The starting design is a helical minibinder of 82 residues, modelled against a thioredoxin from Flavobacteriaceae. Its fourth helix lies along a helical face of the target, with further contacts from the first and third helices and a loop.

Target sequence: MQTLQVHTLLKESIAEGMSYDAYLSLVATLVAEGKSTSKIPSEEMSLFTKLNYKRMLRLNKTIKIDGRDEEVIASYSKKVTWLVLVESWCGDAAQILPIVYKVAALNKNITLKIILRDENLDVMDLCLTNGARSIPKLLVINEDYEIINDFGPRPEAALKLVDDFREQYGKLTPEFKQFLQLWYNKDRGKNTVKDLLQLMV

Starting design: NREDLLREALEDVISKLDPEQQAKIRAFIEDFFAKYGNESIKDFREAFRKTQFEYLKEEGYSPRLYIVFQFLEDELLELEDE

In silico complex, binder last:
């Protein structure tokens, strides 16, 4: 099913992928320079990046994974890479990636690597969501560089909110986008953890 | 104090709005703090969530107004988590 070209692509992307700390340092630098990971200059993107950086730092300090979930995570025995496509301006990525990091950090069998979507469109096109290049996107990659599972762009609870709103109103409105960010803040990563644990069954 | 810290954090973003929107958002913030500034942080944040939706609906959407409200929400969460 997976070609030699895909195997090589994933191997190279993992090798060049950032650690979580490296990604945070990149974003911190971009905030200081008034920039984003977008190659096209945009004050709006830089403001989103500043907001997102603040959110990631807050989540790093405040998110707690309960002891039951820690036990499940610690017992996972497969050696995998979690390869995550993100961009600094993406609000969903800011709310999800810190949770992904906290889960991955609880088990040495899980290596977290982060790449930018717009610099890695060949990888992004392996994992479209309903035909779109949606981020964040997490690929579970085994030691043979095969994609064995994926997660994203949102936890299922959030996808349901998006789908219900789109069915009722036809499109996502700015008010709904605000509501979704408030939903993440209230959820405190609980539904994201729940869905990440499904990658370990 | 809490209000001064929140206003300082928001000023960088507010100053990037056009002058008419700056005036309206500053008036909104002053009125909101006058009404709810002495509430618990939890109650202040719940009131803020409700009124910001009403404000965005009446004044029209802009990405910069959205960002101002998101910064305020995040500052309130940081205070609540203490």
């Amino acid at each position: 099913m997976q070609t030699l070209q895909v195997h090589t692509l994933l191997k190279e992307s993992i090798a060049e992928g950032m650690s979580y700390d490296a990604y945070l340092s990149l974003v911190a630098t971009l905030v200081a320079e008034g920039k984003s990971t977008s190659k096209i200059p945009s004050e709006e993107m830089s403001l989103f990046t500043k907001l997102n950086y603040k959110r990631m730092l807050r989540l790093n300090k405040t998110i707690k994974i309960d002891g039951r979930d820690e036990e499940v995570i610690a017992s996972y025995s497969k050696k995998v890479t979690w390869l995550v496509l993100v961009e600094s301006w993406c609000g969903d990525a800011a709310q999800i990636l810190p949770i992904v990091y906290k889960v991955a950090a609880l088990n040495k069998n899980i290596t977290l690597k982060i790449i930018l979507r717009d610099e890695n469109l060949d990888v992004m096109d392996l994992c479209l969501t309903n035909g779109a290049r949606s981020i964040p996107k997490l690929l579970v990659i085994n030691e043979d560089y095969e994609i064995i599972n994926d997660f994203g762009p949102r936890p299922e609870a959030a996808l349901k909110l998006v789908d219900d709103f789109r069915e009722q109103y036809g499109k996502l409105t700015p008010e709904f986008k605000q509501f979704l960010q408030l939903w993440y803040n209230k959820d405190r990563g609980k539904n994201t953890v729940k869905d990440l644990l499904q990658l370990m069954v | 104090n809490r209000e001064d810290l929140l206003r300082e954090a928001l000023e960088d973003v507010i100053s990037k709005l056009d002058p008419e929107q700056q005036a309206k958002i500053r008036a909104f913030i002053e009125d909101f703090f006058a009404k709810y500034g002495n509430e618990s942080i939890k109650d202040f944040r719940e009131a803020f969530r409700k009124t910001q939706f009403e404000y965005l609906k009446e004044e029209g959407y802009s990405p910069r107004l959205y960002i101002v409200f998101q910064f305020l929400e995040d500052e309130l969460l940081e205070l609540e988590d203490e």

The binder's Tyr66, Ile67 and Phe71 cover a nonpolar patch formed by the target's Leu47, Phe48 and Leu51. Farther along the fourth helix, acidic side chains meet the target's Lys54, Arg55 and Arg58, while the third helix rests against its Gln178 and Leu182. All structures and outcomes here come from computation, not from experiment. Each design is compared with the template, the best design up to that point, which is initially the starting sequence.

The first design changes lysine 57 to arginine, at a third-helix position that only grazes the target's Glu175. The arginine form is predicted to grip the target about as tightly, and the template stands. Arginine also just brushes Glu175, so exchanging one positive side chain for another probably matters little at this margin.

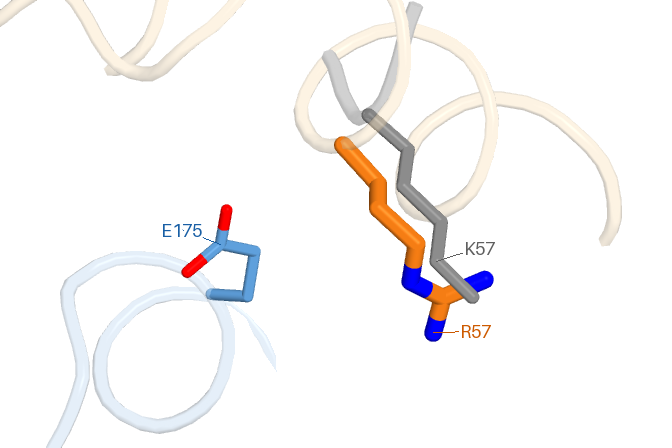
Lysine 57 to arginine near the target's Glu175, with the old side chain gray, the new one orange and the target blue, as in all the close-ups. Here and below, any dashes link polar atoms that lie close in one sampled model; the discussion ignores those that don't recur across predictions.

The next design combines glutamine 52 to leucine with isoleucine 67 to leucine. Gln52 packs against and hydrogen-bonds to the target's Gln178, and Ile67 lies on its Leu47 and Phe48. This variant is predicted to bind about as well, and neither replacement is kept. Leu52 retains the packing without the hydrogen bond, while Leu67 covers the same residues as isoleucine. Preserved nonpolar contact may explain the tolerance.

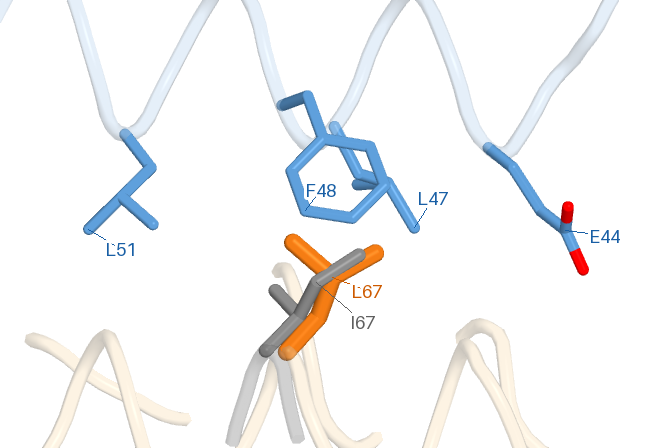
Isoleucine 67 to leucine, with the target's Glu44, Leu47, Phe48 and Leu51.

Arginine 49 to histidine alters a third-helix residue that rests on the target's Leu182. Here predicted binding improves, and this design becomes the template. Histidine still packs on Leu182, and the binder's Glu73 gains a hydrogen bond to the target's Asn185. A compact ring may suit the leucine surface better than a long, charged chain, while letting its neighbors settle differently.

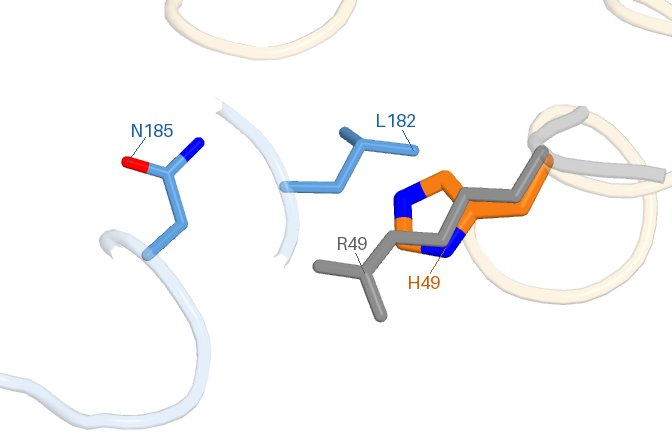
Arginine 49 to histidine, with the target's Leu182 and Asn185.

Glutamine 52 to serine shortens the side chain that packs and hydrogen-bonds with the target's Gln178. The serine form is expected to hold the target just as firmly, and is not adopted. Serine scarcely reaches Gln178, but the binder's His49 now packs there, perhaps compensating. The binder's Phe53 loses some packing and its Asp12 loses a salt bridge to the target's Lys50, without evident cost.

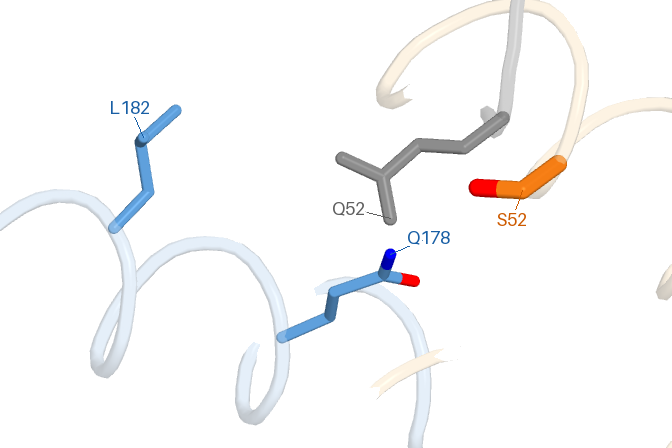
Glutamine 52 to serine, with the target's Gln178 and Leu182.

Glutamate 75 to aspartate concerns a fourth-helix residue that both packs against the target's Lys54 and forms a salt bridge with it. This variant is predicted to bind worse, so glutamate stays. Aspartate keeps the salt bridge but loses the packing, and the binder's Lys16, Phe53 and Gln70 also give up contacts. Charge alone seems insufficient, with glutamate's extra methylene probably helping it lie along the lysine.

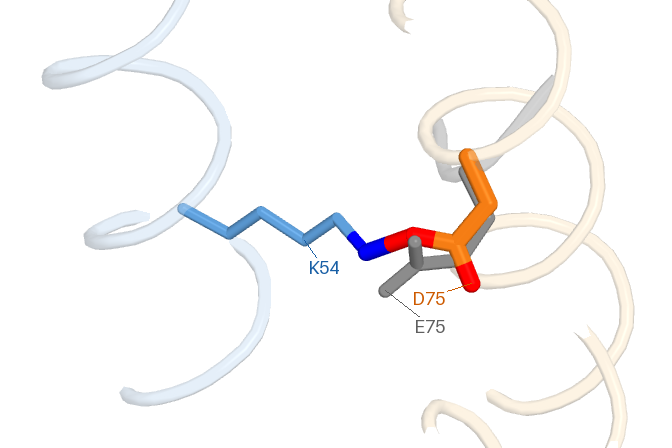
Glutamate 75 to aspartate, with the target's Lys54.

Phenylalanine 71 to histidine comes paired with glutamate 78 to threonine. In the template, Phe71 lies against the target's Lys50, Leu51 and Lys54, and Glu78 forms a salt bridge with its Lys61. Computed binding holds steady, and the template is unchanged. Histidine keeps Lys50 and Leu51 but loses Lys54, and threonine merely skims the target's Arg58. A new salt bridge from the binder's Lys16 to the target's Glu43 may offset these losses.

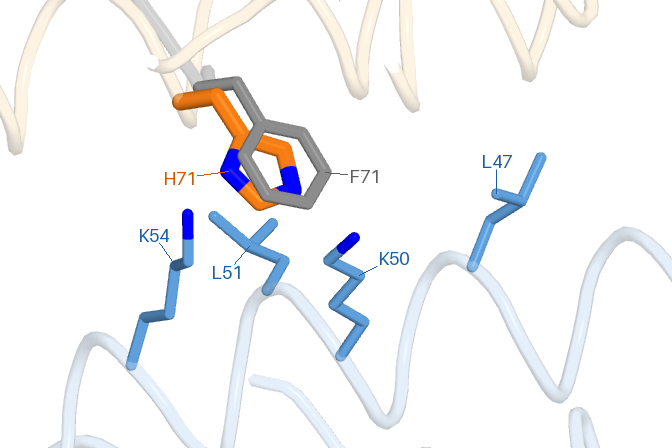
Phenylalanine 71 to histidine, with the target's Leu47, Lys50, Leu51 and Lys54.

Tyrosine 66 to phenylalanine removes the hydroxyl from a fourth-helix ring that, in this template, packs on the target's Gln178. The predicted grip is about the same, and tyrosine is retained. Phenylalanine touches the target's Phe48 and Lys177 as well as Gln178, suggesting that the ring does most of the work here.

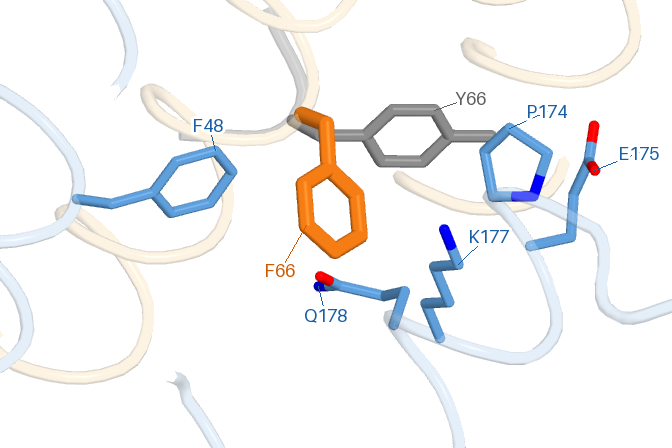
Tyrosine 66 to phenylalanine, with the target's Phe48, Pro174, Glu175, Lys177 and Gln178.

Aspartate 74 to valine replaces a fourth-helix residue that packs on the target's Arg55 and forms salt bridges with Arg55 and Arg58. The valine variant is predicted to bind better and becomes the template. Valine packs on the target's Lys54, and the charge pairs rearrange. The binder's Glu78 shifts from the target's Lys61 to Lys54, and its Asp81 from Arg188 to Arg58. Lysine has a long hydrocarbon stem, so a small nonpolar residue can plausibly sit against it while neighboring acids attend to the charges.

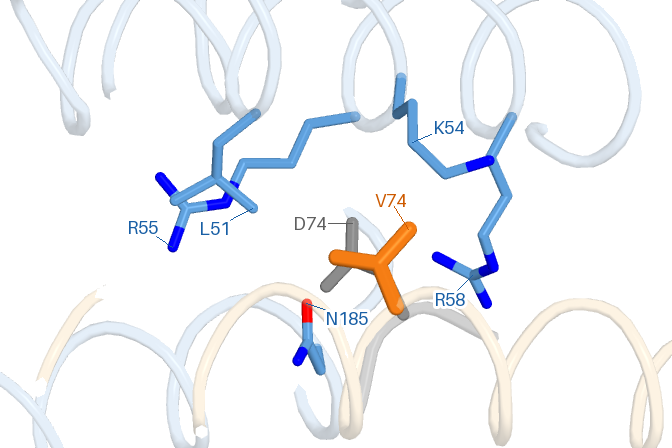
Aspartate 74 to valine, with the target's Leu51, Lys54, Arg55, Arg58 and Asn185.

Glutamate 73 to glutamine neutralizes a fourth-helix residue that rests on the target's Leu182 and hydrogen-bonds to its Asn185. Modelled binding worsens, and the replacement is discarded. Glutamine keeps the packing but not the hydrogen bond, and the binder's Arg64 stops packing on the target's Glu43. These losses may outweigh a restored salt bridge between the binder's Asp81 and the target's Arg188, though the cause is uncertain.

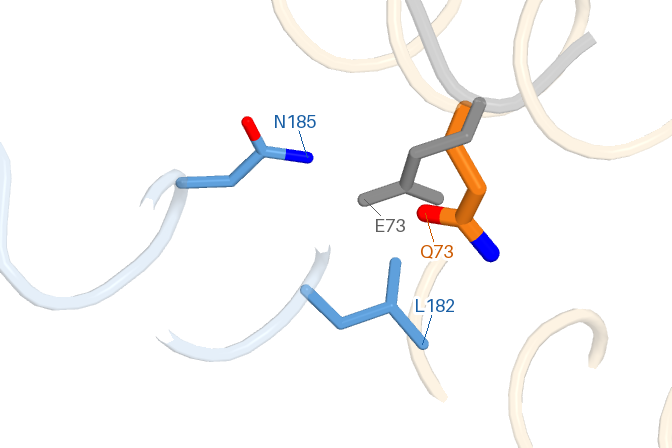
Glutamate 73 to glutamine, with the target's Leu182 and Asn185.

Another design joins isoleucine 67 to alanine with phenylalanine 71 to isoleucine. Ile67 covers the target's Leu47 and Phe48, and Phe71 its Lys50, Leu51 and Lys54. This form is predicted to grip less tightly and is set aside. Alanine makes no lasting contact, Ile71 misses Lys50, and the binder's Lys16 leaves Leu47. Thinner coverage of the nonpolar patch is a likely cause, but this design cannot divide the loss between the replacements.

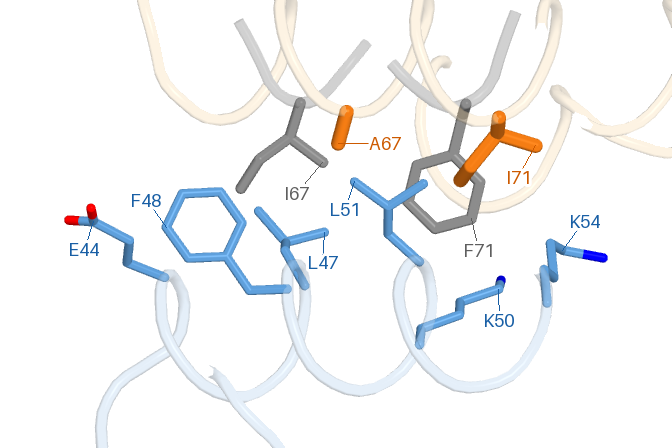
Isoleucine 67 to alanine and phenylalanine 71 to isoleucine, with the target's Glu44, Leu47, Phe48, Lys50, Leu51 and Lys54.

Valine 74 to proline changes the residue now lying against the target's Lys54. This variant is expected to bind far worse, so valine remains. Proline touches both Leu51 and Lys54 of the target, yet the binder's Lys16, Gln52 and Arg64 all lose contacts. Proline lacks the backbone amide hydrogen that a helix needs, and probably distorts the main binding helix.

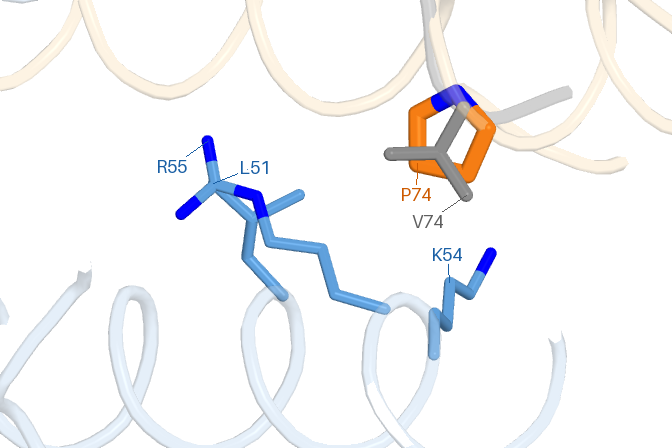
Valine 74 to proline, with the target's Leu51, Lys54 and Arg55.

Arginine 64 to lysine is tested together with phenylalanine 71 to methionine. Arg64, early in the fourth helix, packs and forms a salt bridge with the target's Glu43, while Phe71 contacts its Lys50, Leu51 and Lys54. Predicted binding improves, and both replacements enter the template. Lys64 keeps the Glu43 contacts and adds packing on the target's Leu47. Met71 meets the same residues as the ring did, perhaps fitting them more flexibly, although the binder's Glu78 loses its salt bridge to Lys54. Neither replacement can be credited alone.

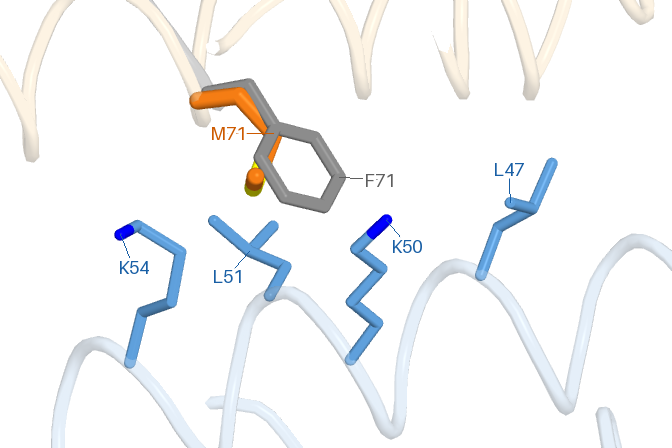
Phenylalanine 71 to methionine, with the target's Leu47, Lys50, Leu51 and Lys54.

The following design pairs phenylalanine 53 to alanine with isoleucine 67 to alanine. Phe53, in the third helix, lies against the target's Glu175, Gln178 and Leu182, and Ile67 against its Leu47 and Phe48. The computed grip is weaker, and the template stands. Ala53 has no stable contact and Ala67 reaches only Leu47, so reduced packing at either site or both could be responsible.

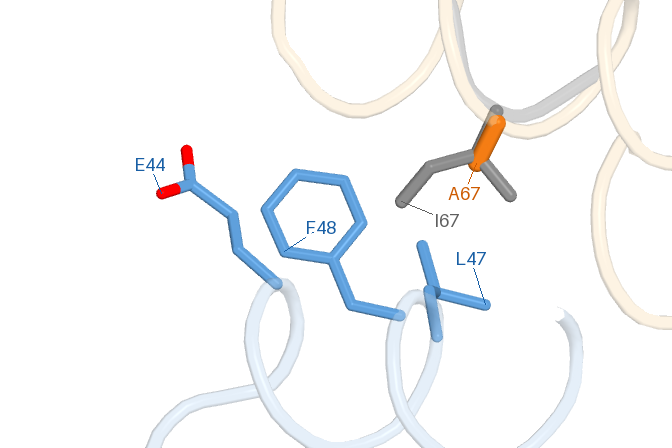
Isoleucine 67 to alanine, one replacement of the pair, with the target's Glu44, Leu47 and Phe48.

Isoleucine 67 to alanine is then made alone, trimming the side chain that covers the target's Leu47 and Phe48. This variant is predicted to bind worse, and isoleucine stays. Alanine hardly meets Leu47 and misses Phe48. Since leucine is tolerated in an earlier pair, the position appears to need nonpolar bulk more than an exact shape. This replacement could also account for the losses in both pairs containing it, leaving the roles of its partners unresolved.

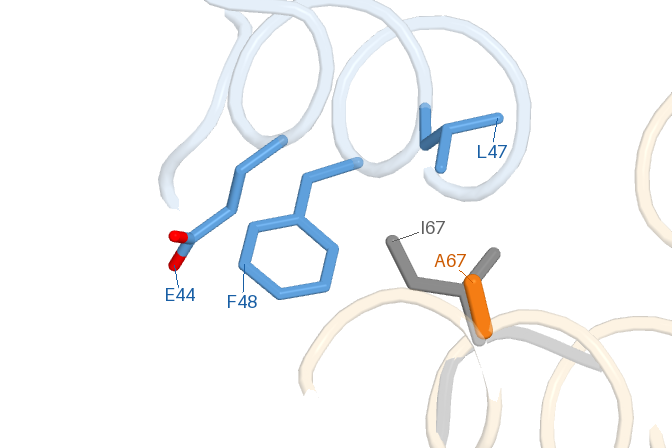
Isoleucine 67 to alanine, with the target's Glu44, Leu47 and Phe48.

Lysine 16 to glycine removes a first-helix side chain that packs on the target's Glu43 and Leu47. Predicted binding falls sharply, and lysine is kept. Glycine makes no persistent contact, the binder's Val13 leaves Leu47, and its Phe53 leaves the target's Leu182. The lysine stem probably helps enclose the nonpolar patch, and glycine's flexibility may also loosen the helix.

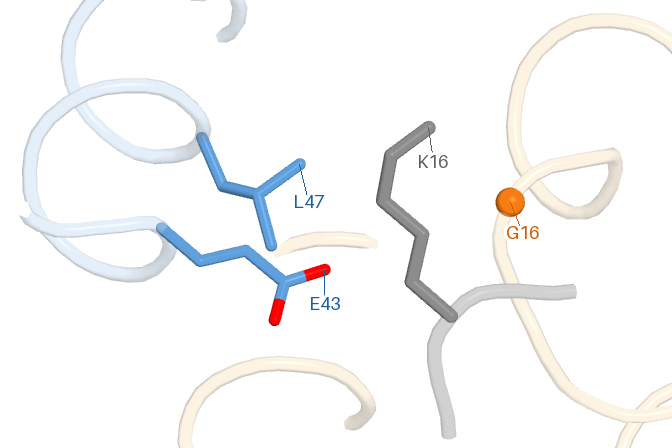
Lysine 16 to glycine, with the target's Glu43 and Leu47.

Glutamate 73 to lysine reverses the charge of a residue that, in the current template, packs on the target's Leu182 without bonding to Asn185. The lysine form is predicted to grip about as tightly and is not adopted. Lysine hydrogen-bonds to the target's Gln178, perhaps offsetting packing lost by the binder's Phe53. Negative charge is apparently not essential here. The earlier loss with glutamine may instead reflect a hydrogen bond given up with none in its place.

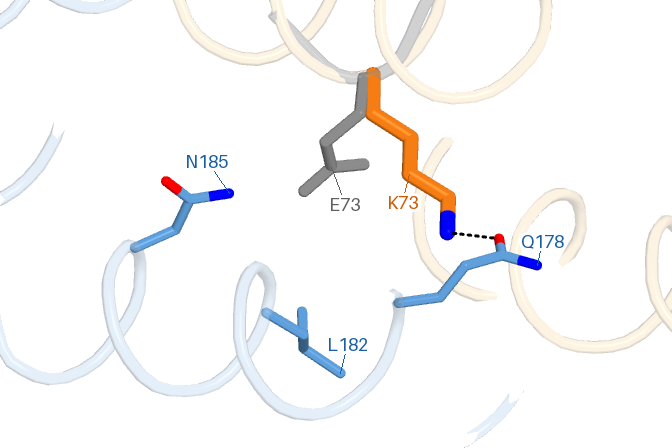
Glutamate 73 to lysine, with the target's Gln178, Leu182 and Asn185.

The best design overall carries arginine 49 to histidine, arginine 64 to lysine, phenylalanine 71 to methionine and aspartate 74 to valine. It is predicted to bind far better than the starting design, and its interface is modelled with confidence.

Final design: NREDLLREALEDVISKLDPEQQAKIRAFIEDFFAKYGNESIKDFREAFHKTQFEYLKEEGYSPKLYIVFQMLEVELLELEDE

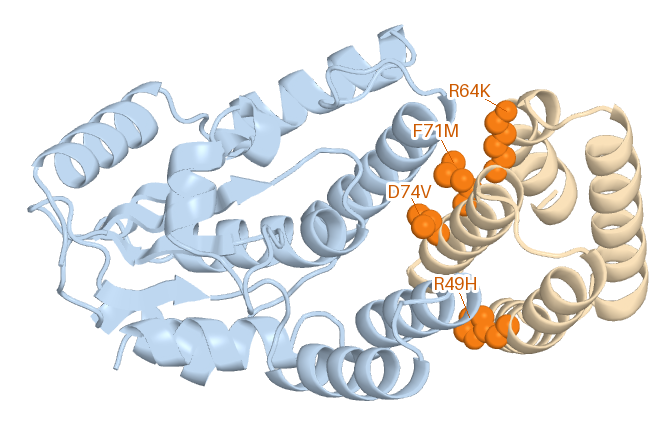
The whole final complex, with the target pale blue, the binder pale orange and the side chains that differ from the start as orange spheres.

The predictions favor a binder that covers the target's Leu47, Phe48 and Leu51 from intact helices. That means a bulky aliphatic residue at binder position 67, an aromatic ring at 66, and the long stem of Lys16 alongside. Lysine at 64, paired with the target's Glu43, and methionine at 71 are favored as a combination. Against the target's Lys54, the models prefer valine at 74 and glutamate at 75, which supplies both reach and charge. Near the target's Gln178 and Leu182, they favor histidine at 49, with Phe53 adding packing, while positions 52 and 57 tolerate the changes tried and 73 accepts glutamate or lysine. They disfavor alanine at 67, aspartate at 75 and glutamine at 73, and most strongly proline at 74 or glycine at 16, where packing and helical structure are likely to suffer together.